The target was an archaeal CYTH domain-containing protein, and the binder was a 64-residue minibinder.

Target sequence: MSSHMEIERRFLVDGRSQQPWRNQAQSIHNIEQYYLQASNLNLDEEGNLCLSDVIMVRPSQEEIDIFESGADWIPRIRIKDGISIFTVKGPRKGASGLELEWVVEDAAAASVLRWGPFPNVKKTRYCVTGADGLVWEIDEFEGALAGLILAEVELSSEQQVVELPAWVGIELTGLRNWSNAALADTLMANL

Starting binder sequence: METTAEIIEGLYAFWDKYPNPEMIGDKVIINIDGELKEMTKEELEEYIEQYIKEWMEEQRRKRQ

Here is the predicted structure of the unmutated complex.
């Protein structure tokens, strides 16, 4: 299996009465995510992955080979508990898609984010490990998306059997209009 | 223009009406008014969006 293949399922969560994940969480994270323009993404002659003239990271040769073999990458900056994370996501097929991700310098992330505004979402993530050992990430969205709660579970294969918690509802896996990027675009369009 | 809050409320109303769609491979099995229907993910997405639009219009009419 490719170590850069992300396999995950995504669900609507009913938190209208009870929020049991808050008491079960092993970690809680504050996340702000910004969706950047693919046209600014480039590899320079030195092997740096850049957004326009800002060097974001120097990937390994394996990561460069994957990046050059792929297409339609969506660049994203995530601020997670004050840590800047740069991600490029390839197209998804079902539950699976390529993803390359790096912790980057805060100054590089800040330089890019000053170009904004960019489509973005803000959420609190609760990480809960189930009895089967699977890690659930329950995202409580904030601001204009307040009231929306989504859960994701990362899988080792598309065929992995998942015991669904009682609080998950409609599976949204692969529904493009309910992705974080689409939700961020909806907020931007309303501004 | 629909508010994001109304769209979210509509999604939860969809869930209340159709609580257990089942994903099987690339297909979804959903019980619509007592009949099991098979649709693609694209068709489900369109169905949810149409439901939310109609639900929001109904809620706004009730508030008049």
């Amino acid at each position: 299996m490719s170590s850069h293949m992300e396999i995950e399922r995504r669900f609507l969560v009913d938190g209208r009465s009870q929020q049991p994940w808050r008491n079960q969480a092993q970690s809680i994270h504050n996340i702000e995510q910004y969706y950047l323009q693919a046209s600014n993404l480039n590899l320079d002659e030195e092997g740096n992955l850049c957004l326009s003239d800002v060097i974001m990271v120097r990937p390994s040769q394996e990561e460069i080979d994957i990046f050059e073999s792929g297409a339609d990458w969506i660049p994203r900056i995530r601020i997670k508990d004050g840590i800047s994370i740069f991600t490029v996501k390839g197209p998804r097929k079902g539950a699976s898609g390529l993803e390359l991700e790096w912790v980057v310098e805060d100054a590089a992330a800040a330089s890019v984010l000053r170009w904004g505004p960019f489509p973005n979402v803000k959420k609190t993530r609760y990480c809960v490990t189930g009895a089967d050992g699977l890690v659930w990430e329950i995202d409580e969205f904030e601001g204009a998306l307040a009231g929306l709660i989504l859960a994701e579970v990362e899988l080792s294969s598309e065929q992995q059997v998942v015991e669904l918690p009682a609080w998950v509802g409609i599976e949204l896996t692969g529904l493009r209009n309910w992705s974080n990027a689409a939700l961020a675009d909806t907020l931007m369009a309303n501004l | 223009m629909e508010t994001t809050a109304e769209i979210i409320e509509g999604l939860y109303a969809f869930w209340d009406k159709y609580p257990n769609p089942e994903m099987i491979g690339d297909k979804v099995i959903i019980n619509i008014d007592g009949e099991l229907k098979e649709m693609t993910k694209e068709e489900l997405e369109e169905y949810i969006e149409q439901y939310i639009k109609e639900w929001m219009e109904e809620q706004r009419r009730k508030r008049q």

All structures and changes in binding described here were computed, and none was measured.

The first design changed Y to N at position 12, in the binder's first helix, and was a far poorer predicted binder than the starting sequence. The tyrosine had lain against the target's L12 and R16 and hydrogen-bonded to the target backbone at V13 and I149. With asparagine, the model could not place the binder with confidence, so there were no new contacts to read. Asparagine can form hydrogen bonds, but it probably lacked both the reach to find that backbone and the flat ring to fill the space on the way. The starting sequence remained the running best.

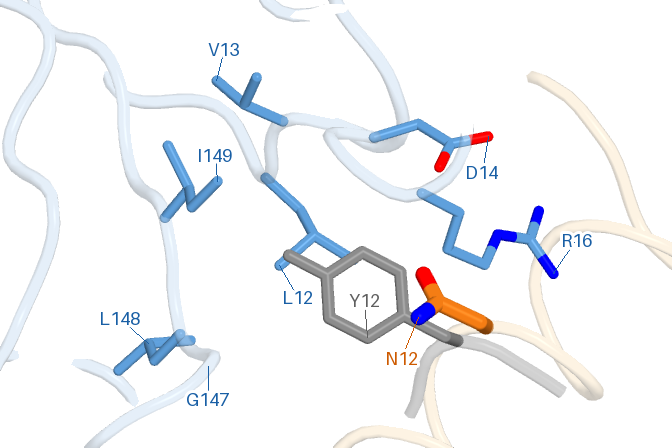
Y to N at binder position 12 near the target's L12, V13, R16 and I149, with the old side chain in gray, the new one in orange and target residues in blue. Throughout, dashed lines are the polar contacts of just the one model drawn; the discussion ignores those that don't recur across predictions.

The next design changed E to Q at position 2, in the loop at the binder's N terminus, and predicted binding was essentially unchanged. Neither side chain kept up any contact with the target, so removing the negative charge seemed to matter little here. The edit was not kept.

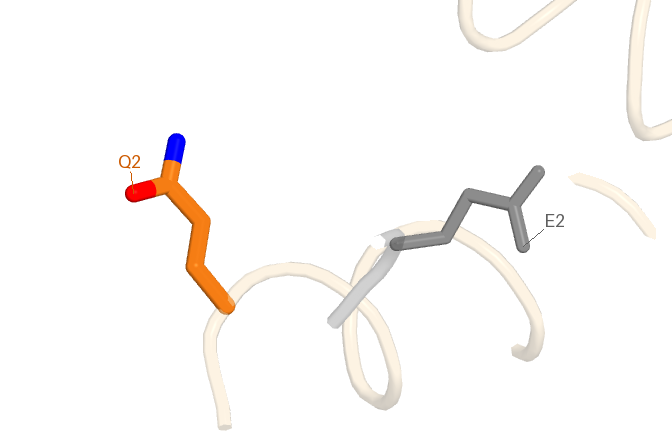
E to Q at binder position 2, with the old binder laid onto the new pose and no target residue near enough to be drawn.

Changing D to L at position 16, in the first helix, was predicted to diminish binding. The aspartate had formed a salt bridge with the target's R16, whereas leucine only grazed that arginine. The binder's neighboring W15 also lost its contacts with the target's V13 and V168, although its E45 gained one with R176. An uncharged, greasy side chain was presumably a poor substitute for a carboxylate opposite the arginine, and D16 stayed.

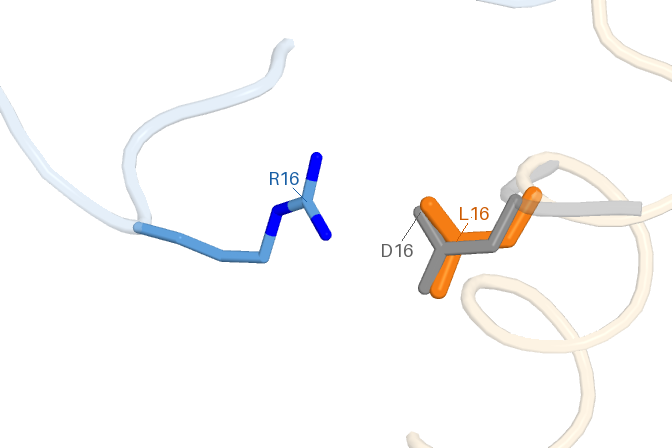
D to L at binder position 16, beside the target's R16.

The design with I to T at position 48, in the second helix, came out far behind in the prediction. The isoleucine had only brushed the target's L175 and W178, and threonine made no lasting contact at all. Elsewhere, the binder's Y12 gained a contact with the target's V13. These small differences did not explain so large a loss. Isoleucine may have supported the binder's own packing, or sheltered the edge of a hydrophobic patch, in a way that the smaller, polar threonine could not. The edit was dropped.

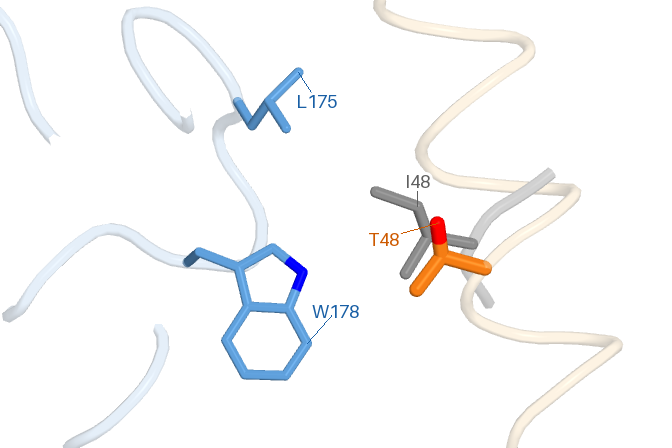
I to T at binder position 48, with the target's L175 and W178.

With E to M at position 45, also in the second helix, the binder was much less likely to bind, by the model. The glutamate had rested on the target's L175 and N177 while hydrogen-bonding to the backbone of R176 and N177. Methionine lay against L175 and W178 but made neither bond, and the hydrogen bond from the binder's T4 to the target's N190 disappeared too. A carboxylate is well suited to receiving hydrogen bonds from the backbone NH groups of a loop, and hydrophobic contact apparently could not replace that. The running best stayed as it was.

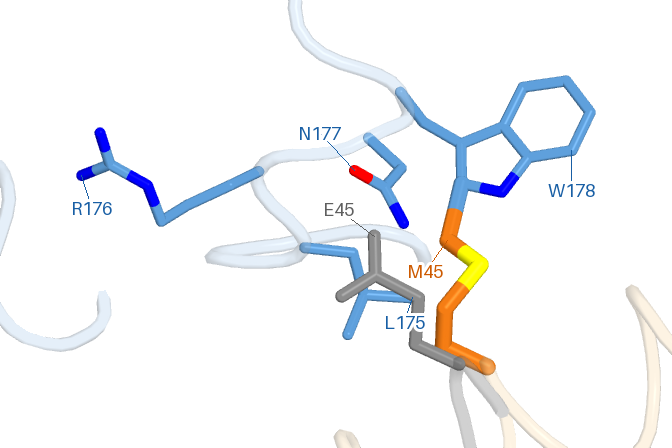
E to M at binder position 45, beside the target's L175, R176, N177 and W178.

Changing Y to W at position 12 greatly reduced predicted binding. Tryptophan kept the tyrosine's contacts with the target's L12 and R16 and also lay against V13, D14 and G169, but the backbone hydrogen bonds to V13 and I149 were gone. Contacts shifted along the helix: the binder's T4 traded the target's N190 for the backbone of A144, its I8 traded L145 for G147, its L11 reached I170, and its W15 lost the target's L12. Taken with the asparagine result, this suggested that the site needed a ring of tyrosine's size with a hydroxyl at its tip, since neither polarity nor aromatic bulk had been enough. Y12 was retained.

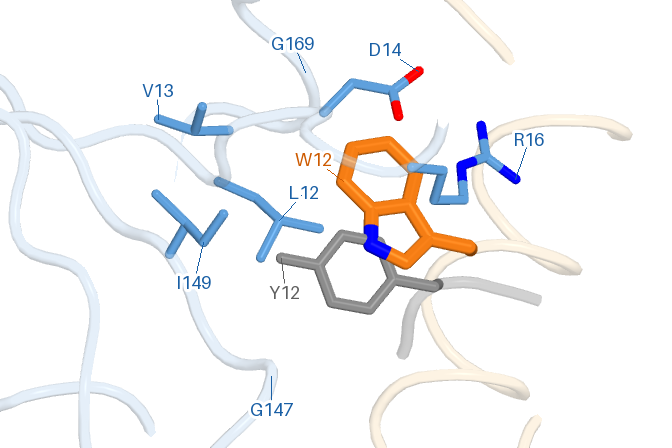
Y to W at binder position 12, among the target's L12, V13, D14, R16, I149 and G169.

The design with E to T at position 45 was a poorer predicted binder, though the loss was smaller than with methionine. Threonine touched the target's N177 but gave up the glutamate's contact with L175 and its hydrogen bonds to the backbone of R176 and N177. A short, neutral hydroxyl side chain apparently could not do the carboxylate's job either, and the edit was set aside.

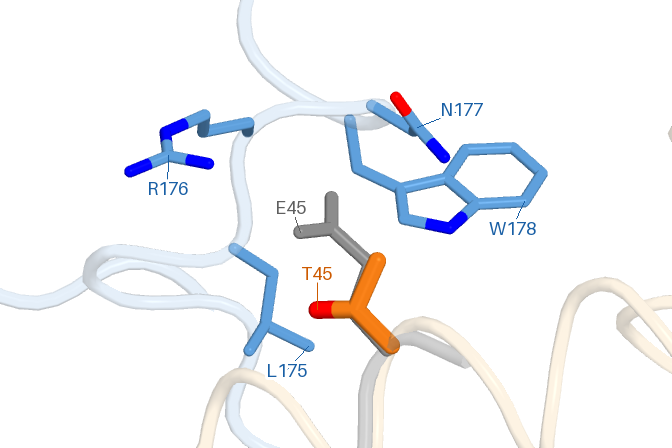
E to T at binder position 45, with the target's L175, R176, N177 and W178.

The next design combined L to F at position 11, K to Y at position 41 and I to A at position 48, and it came out far behind in the prediction. In the running best, the binder's L11, on the first helix, had sat against the target's L12 and W178. On the second helix, K41 had lain on the target's L175, and I48 had lightly touched L175 and W178. The edited binder had no reliable modelled placement. Shrinking position 48 was a plausible contributor, given the threonine result, but the three effects could not be separated. None of the edits was carried forward.

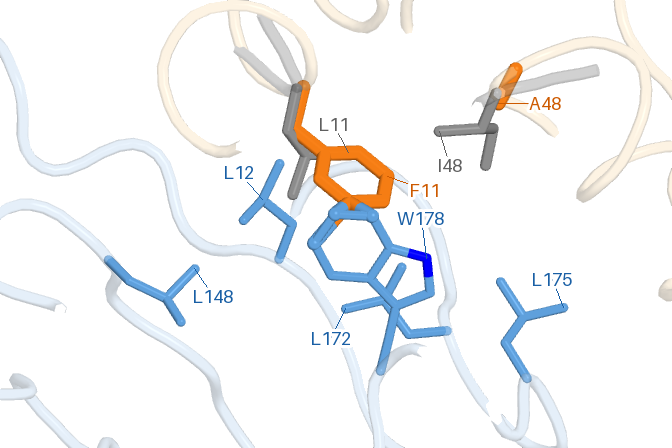
L to F at binder position 11 and I to A at position 48, with the target's L12, L148, L172, L175 and W178.

Changing E to D at position 49, in the second helix, left predicted binding about where it had been. The shorter aspartate kept the hydrogen bond to the target's N177, and the binder's Y12 picked up one to the backbone of the target's G147. Either acid seemed able to reach the asparagine, and the starting sequence was still the running best.

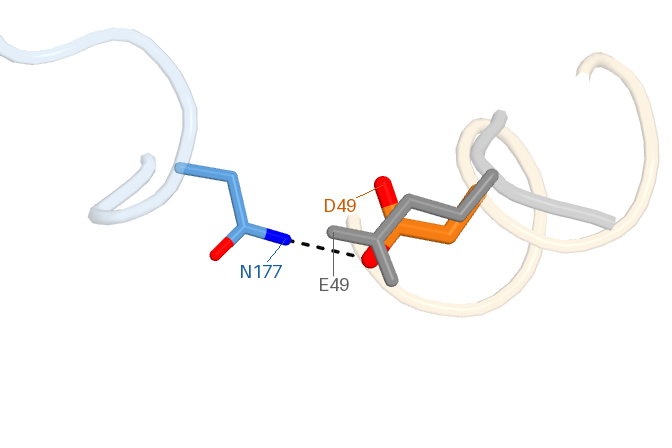
E to D at binder position 49, next to the target's N177.

Changing P to Q at position 21, in the binder's first strand, was predicted to boost binding. Both proline and glutamine lay against the target's I170, so the contacts did not account for the gain. Glutamine has a backbone NH and more conformational freedom than proline, which may have let this stretch settle more comfortably beside the target. This design became the running best.

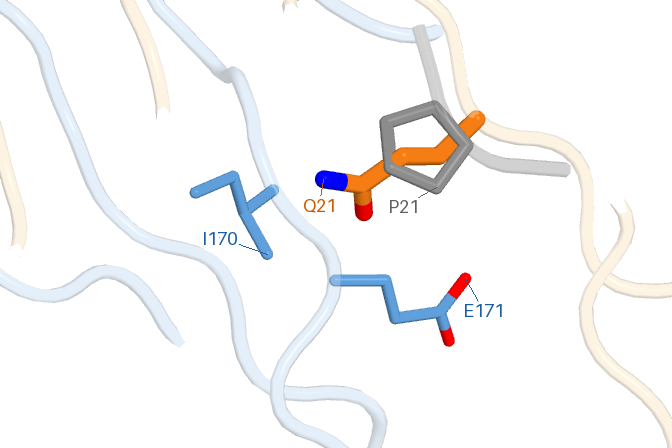
P to Q at binder position 21, beside the target's I170 and E171.

On that background, the design with E to D at position 45 came out ahead in the prediction. Aspartate preserved the glutamate's contacts with the target's L175 and N177 and its hydrogen bonds to the backbone of R176 and N177. In addition, the binder's Q21 now hydrogen-bonded to the target backbone at E171, and its M23 reached the target's L172 and T173. Unlike methionine and threonine, aspartate kept the carboxylate, and holding it on a shorter side chain may have drawn the binder closer to this long target loop. The edit joined Q21 in the running best.

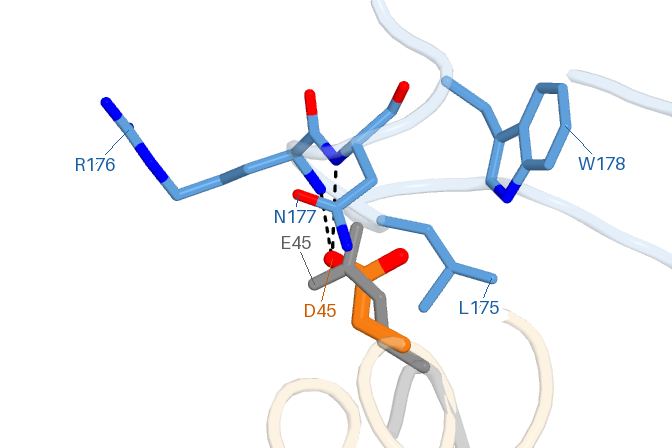
E to D at binder position 45, shown with the target's L175, R176, N177 and W178.

The following design carried W to Q at position 15, E to V at position 22 and M to I at position 56, and predicted binding was improved. Of these, only position 15, in the first helix, was in steady contact with the target. The tryptophan had spread over the target's L12, V13, D14, V168, G169 and I170. Glutamine covered less, keeping L12, G169 and I170, but added a hydrogen bond to the I170 backbone. Meanwhile the binder's Q21 lost its bond to the target's E171, and its D16 came near the like-charged D14 of the target.

A well-placed amide may have made up for the lost aromatic surface. But valine at 22, in the strand, and isoleucine at 56, in the second helix, could have acted through the binder's own fold, so no single edit could be credited. All three entered the running best.

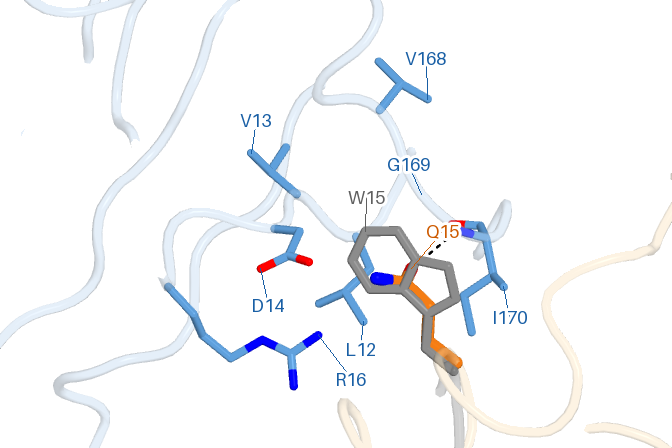
W to Q at binder position 15, among the target's L12, V13, D14, V168, G169 and I170.

Changing L to I at position 44, in the second helix, made no appreciable difference to predicted binding. Both isomers rested on the target's L175, although the binder's M23 lost its contact with the target's L172. The site seemed to accept either hydrophobic shape, and the running best kept its leucine.

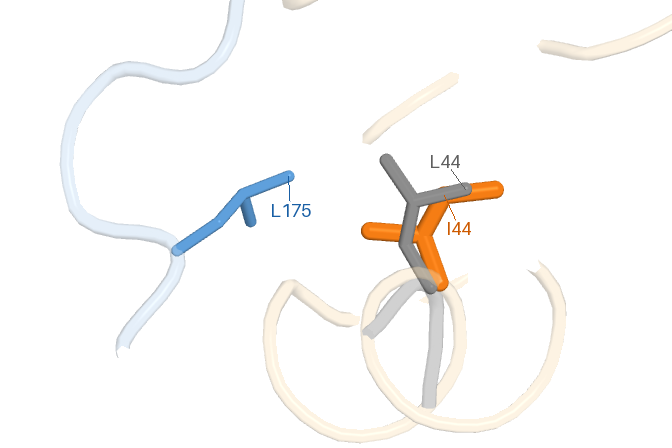
L to I at binder position 44, against the target's L175.

The edit of E to D at position 49, made now in the current running best, gave a design about as likely to bind, by the model. In this background the glutamate only skimmed the target's N177, and aspartate restored the hydrogen bond. Since that brought no clear gain, the bond probably contributed little. The edit was not adopted.

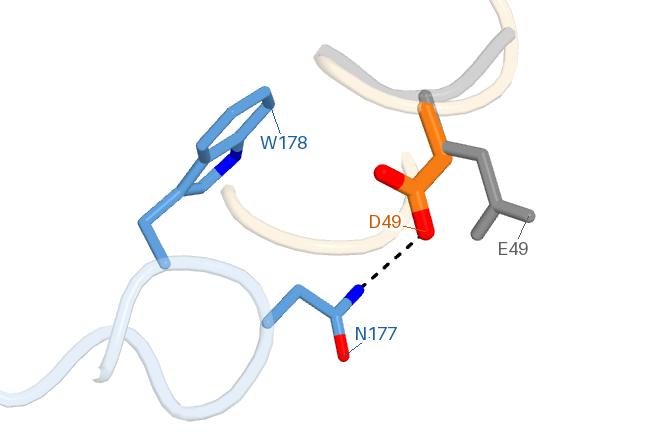
E to D at binder position 49, near the target's N177 and W178.

A design with E to K at position 2, L to F at position 11 and Y to M at position 18 was a poorer predicted binder. Positions 2 and 18, both in loops, had only glancing contact with the target's N190 and I170, respectively, before and after. Phenylalanine kept the leucine's contacts with the target's L12 and W178 and extended to L148 and L172. However, the binder's I7 lost the target's W178, its Y12 lost a hydrogen bond to the G147 backbone, and its Q21 came off I170. New hydrogen bonds formed from the binder's Q21 to the target's E171 backbone and from its E49 to N177. The larger ring may have displaced its neighbors, but phenylalanine was never tried alone, so this remained an inference. These edits were discarded.

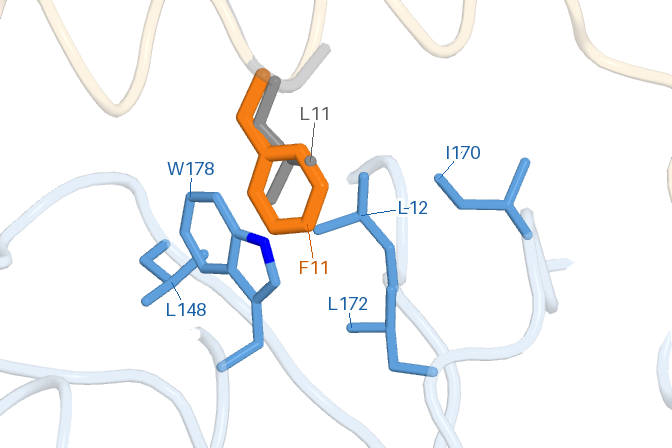
L to F at binder position 11, surrounded by the target's L12, L148, I170, L172 and W178.

The best design overall therefore carried W to Q at position 15, P to Q at position 21, E to V at position 22, E to D at position 45 and M to I at position 56. It was a far better predicted binder than the starting sequence, and its interface was modelled with confidence.

Final binder sequence: METTAEIIEGLYAFQDKYPNQVMIGDKVIINIDGELKEMTKEELDEYIEQYIKEWIEEQRRKRQ

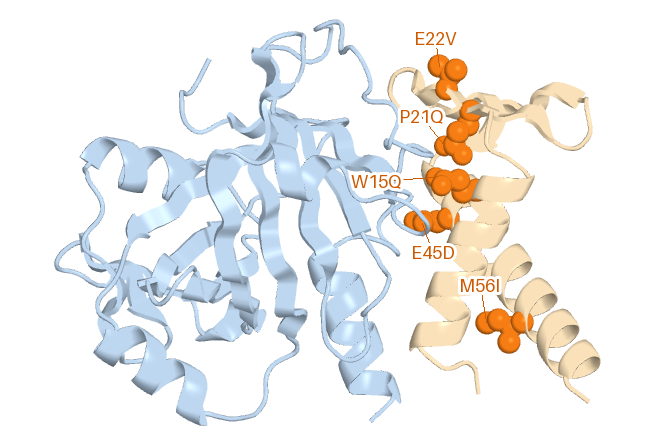
The whole final complex, with the target in pale blue, the binder in pale orange and the side chains that differ from the start as orange spheres.

For this target, the predictions favored a hydrophobic face anchored by hydrogen bonds to the target's backbone. The clearest anchors were tyrosine at binder position 12, bonding to the target's V13, G147 and I149, and a carboxylate at position 45, preferably aspartate, bonding to R176 and N177. An acid at position 16, opposite the target's R16, was preferred to leucine. Along the target loop from I170 to L175, the best model placed the binder's F14, Q15, Q21, M23 and K41, with glutamine favored over proline at 21 and supported at 15 only as part of a combined change.

The hydrophobic face consisted of the binder's I7, L11, I48 and I52 around the target's W178, its I8 against L145 and L148, and leucine or isoleucine at 44 against L175. Positions 2 and 49 tolerated the conservative edits tried. The predictions argued against replacing Y12 with either a small polar residue or a larger ring, removing the carboxylate at 16 or 45, and putting a smaller, polar residue at 48, however slight its contacts looked. More tentatively, they disfavored phenylalanine at 11, which appeared only alongside other edits.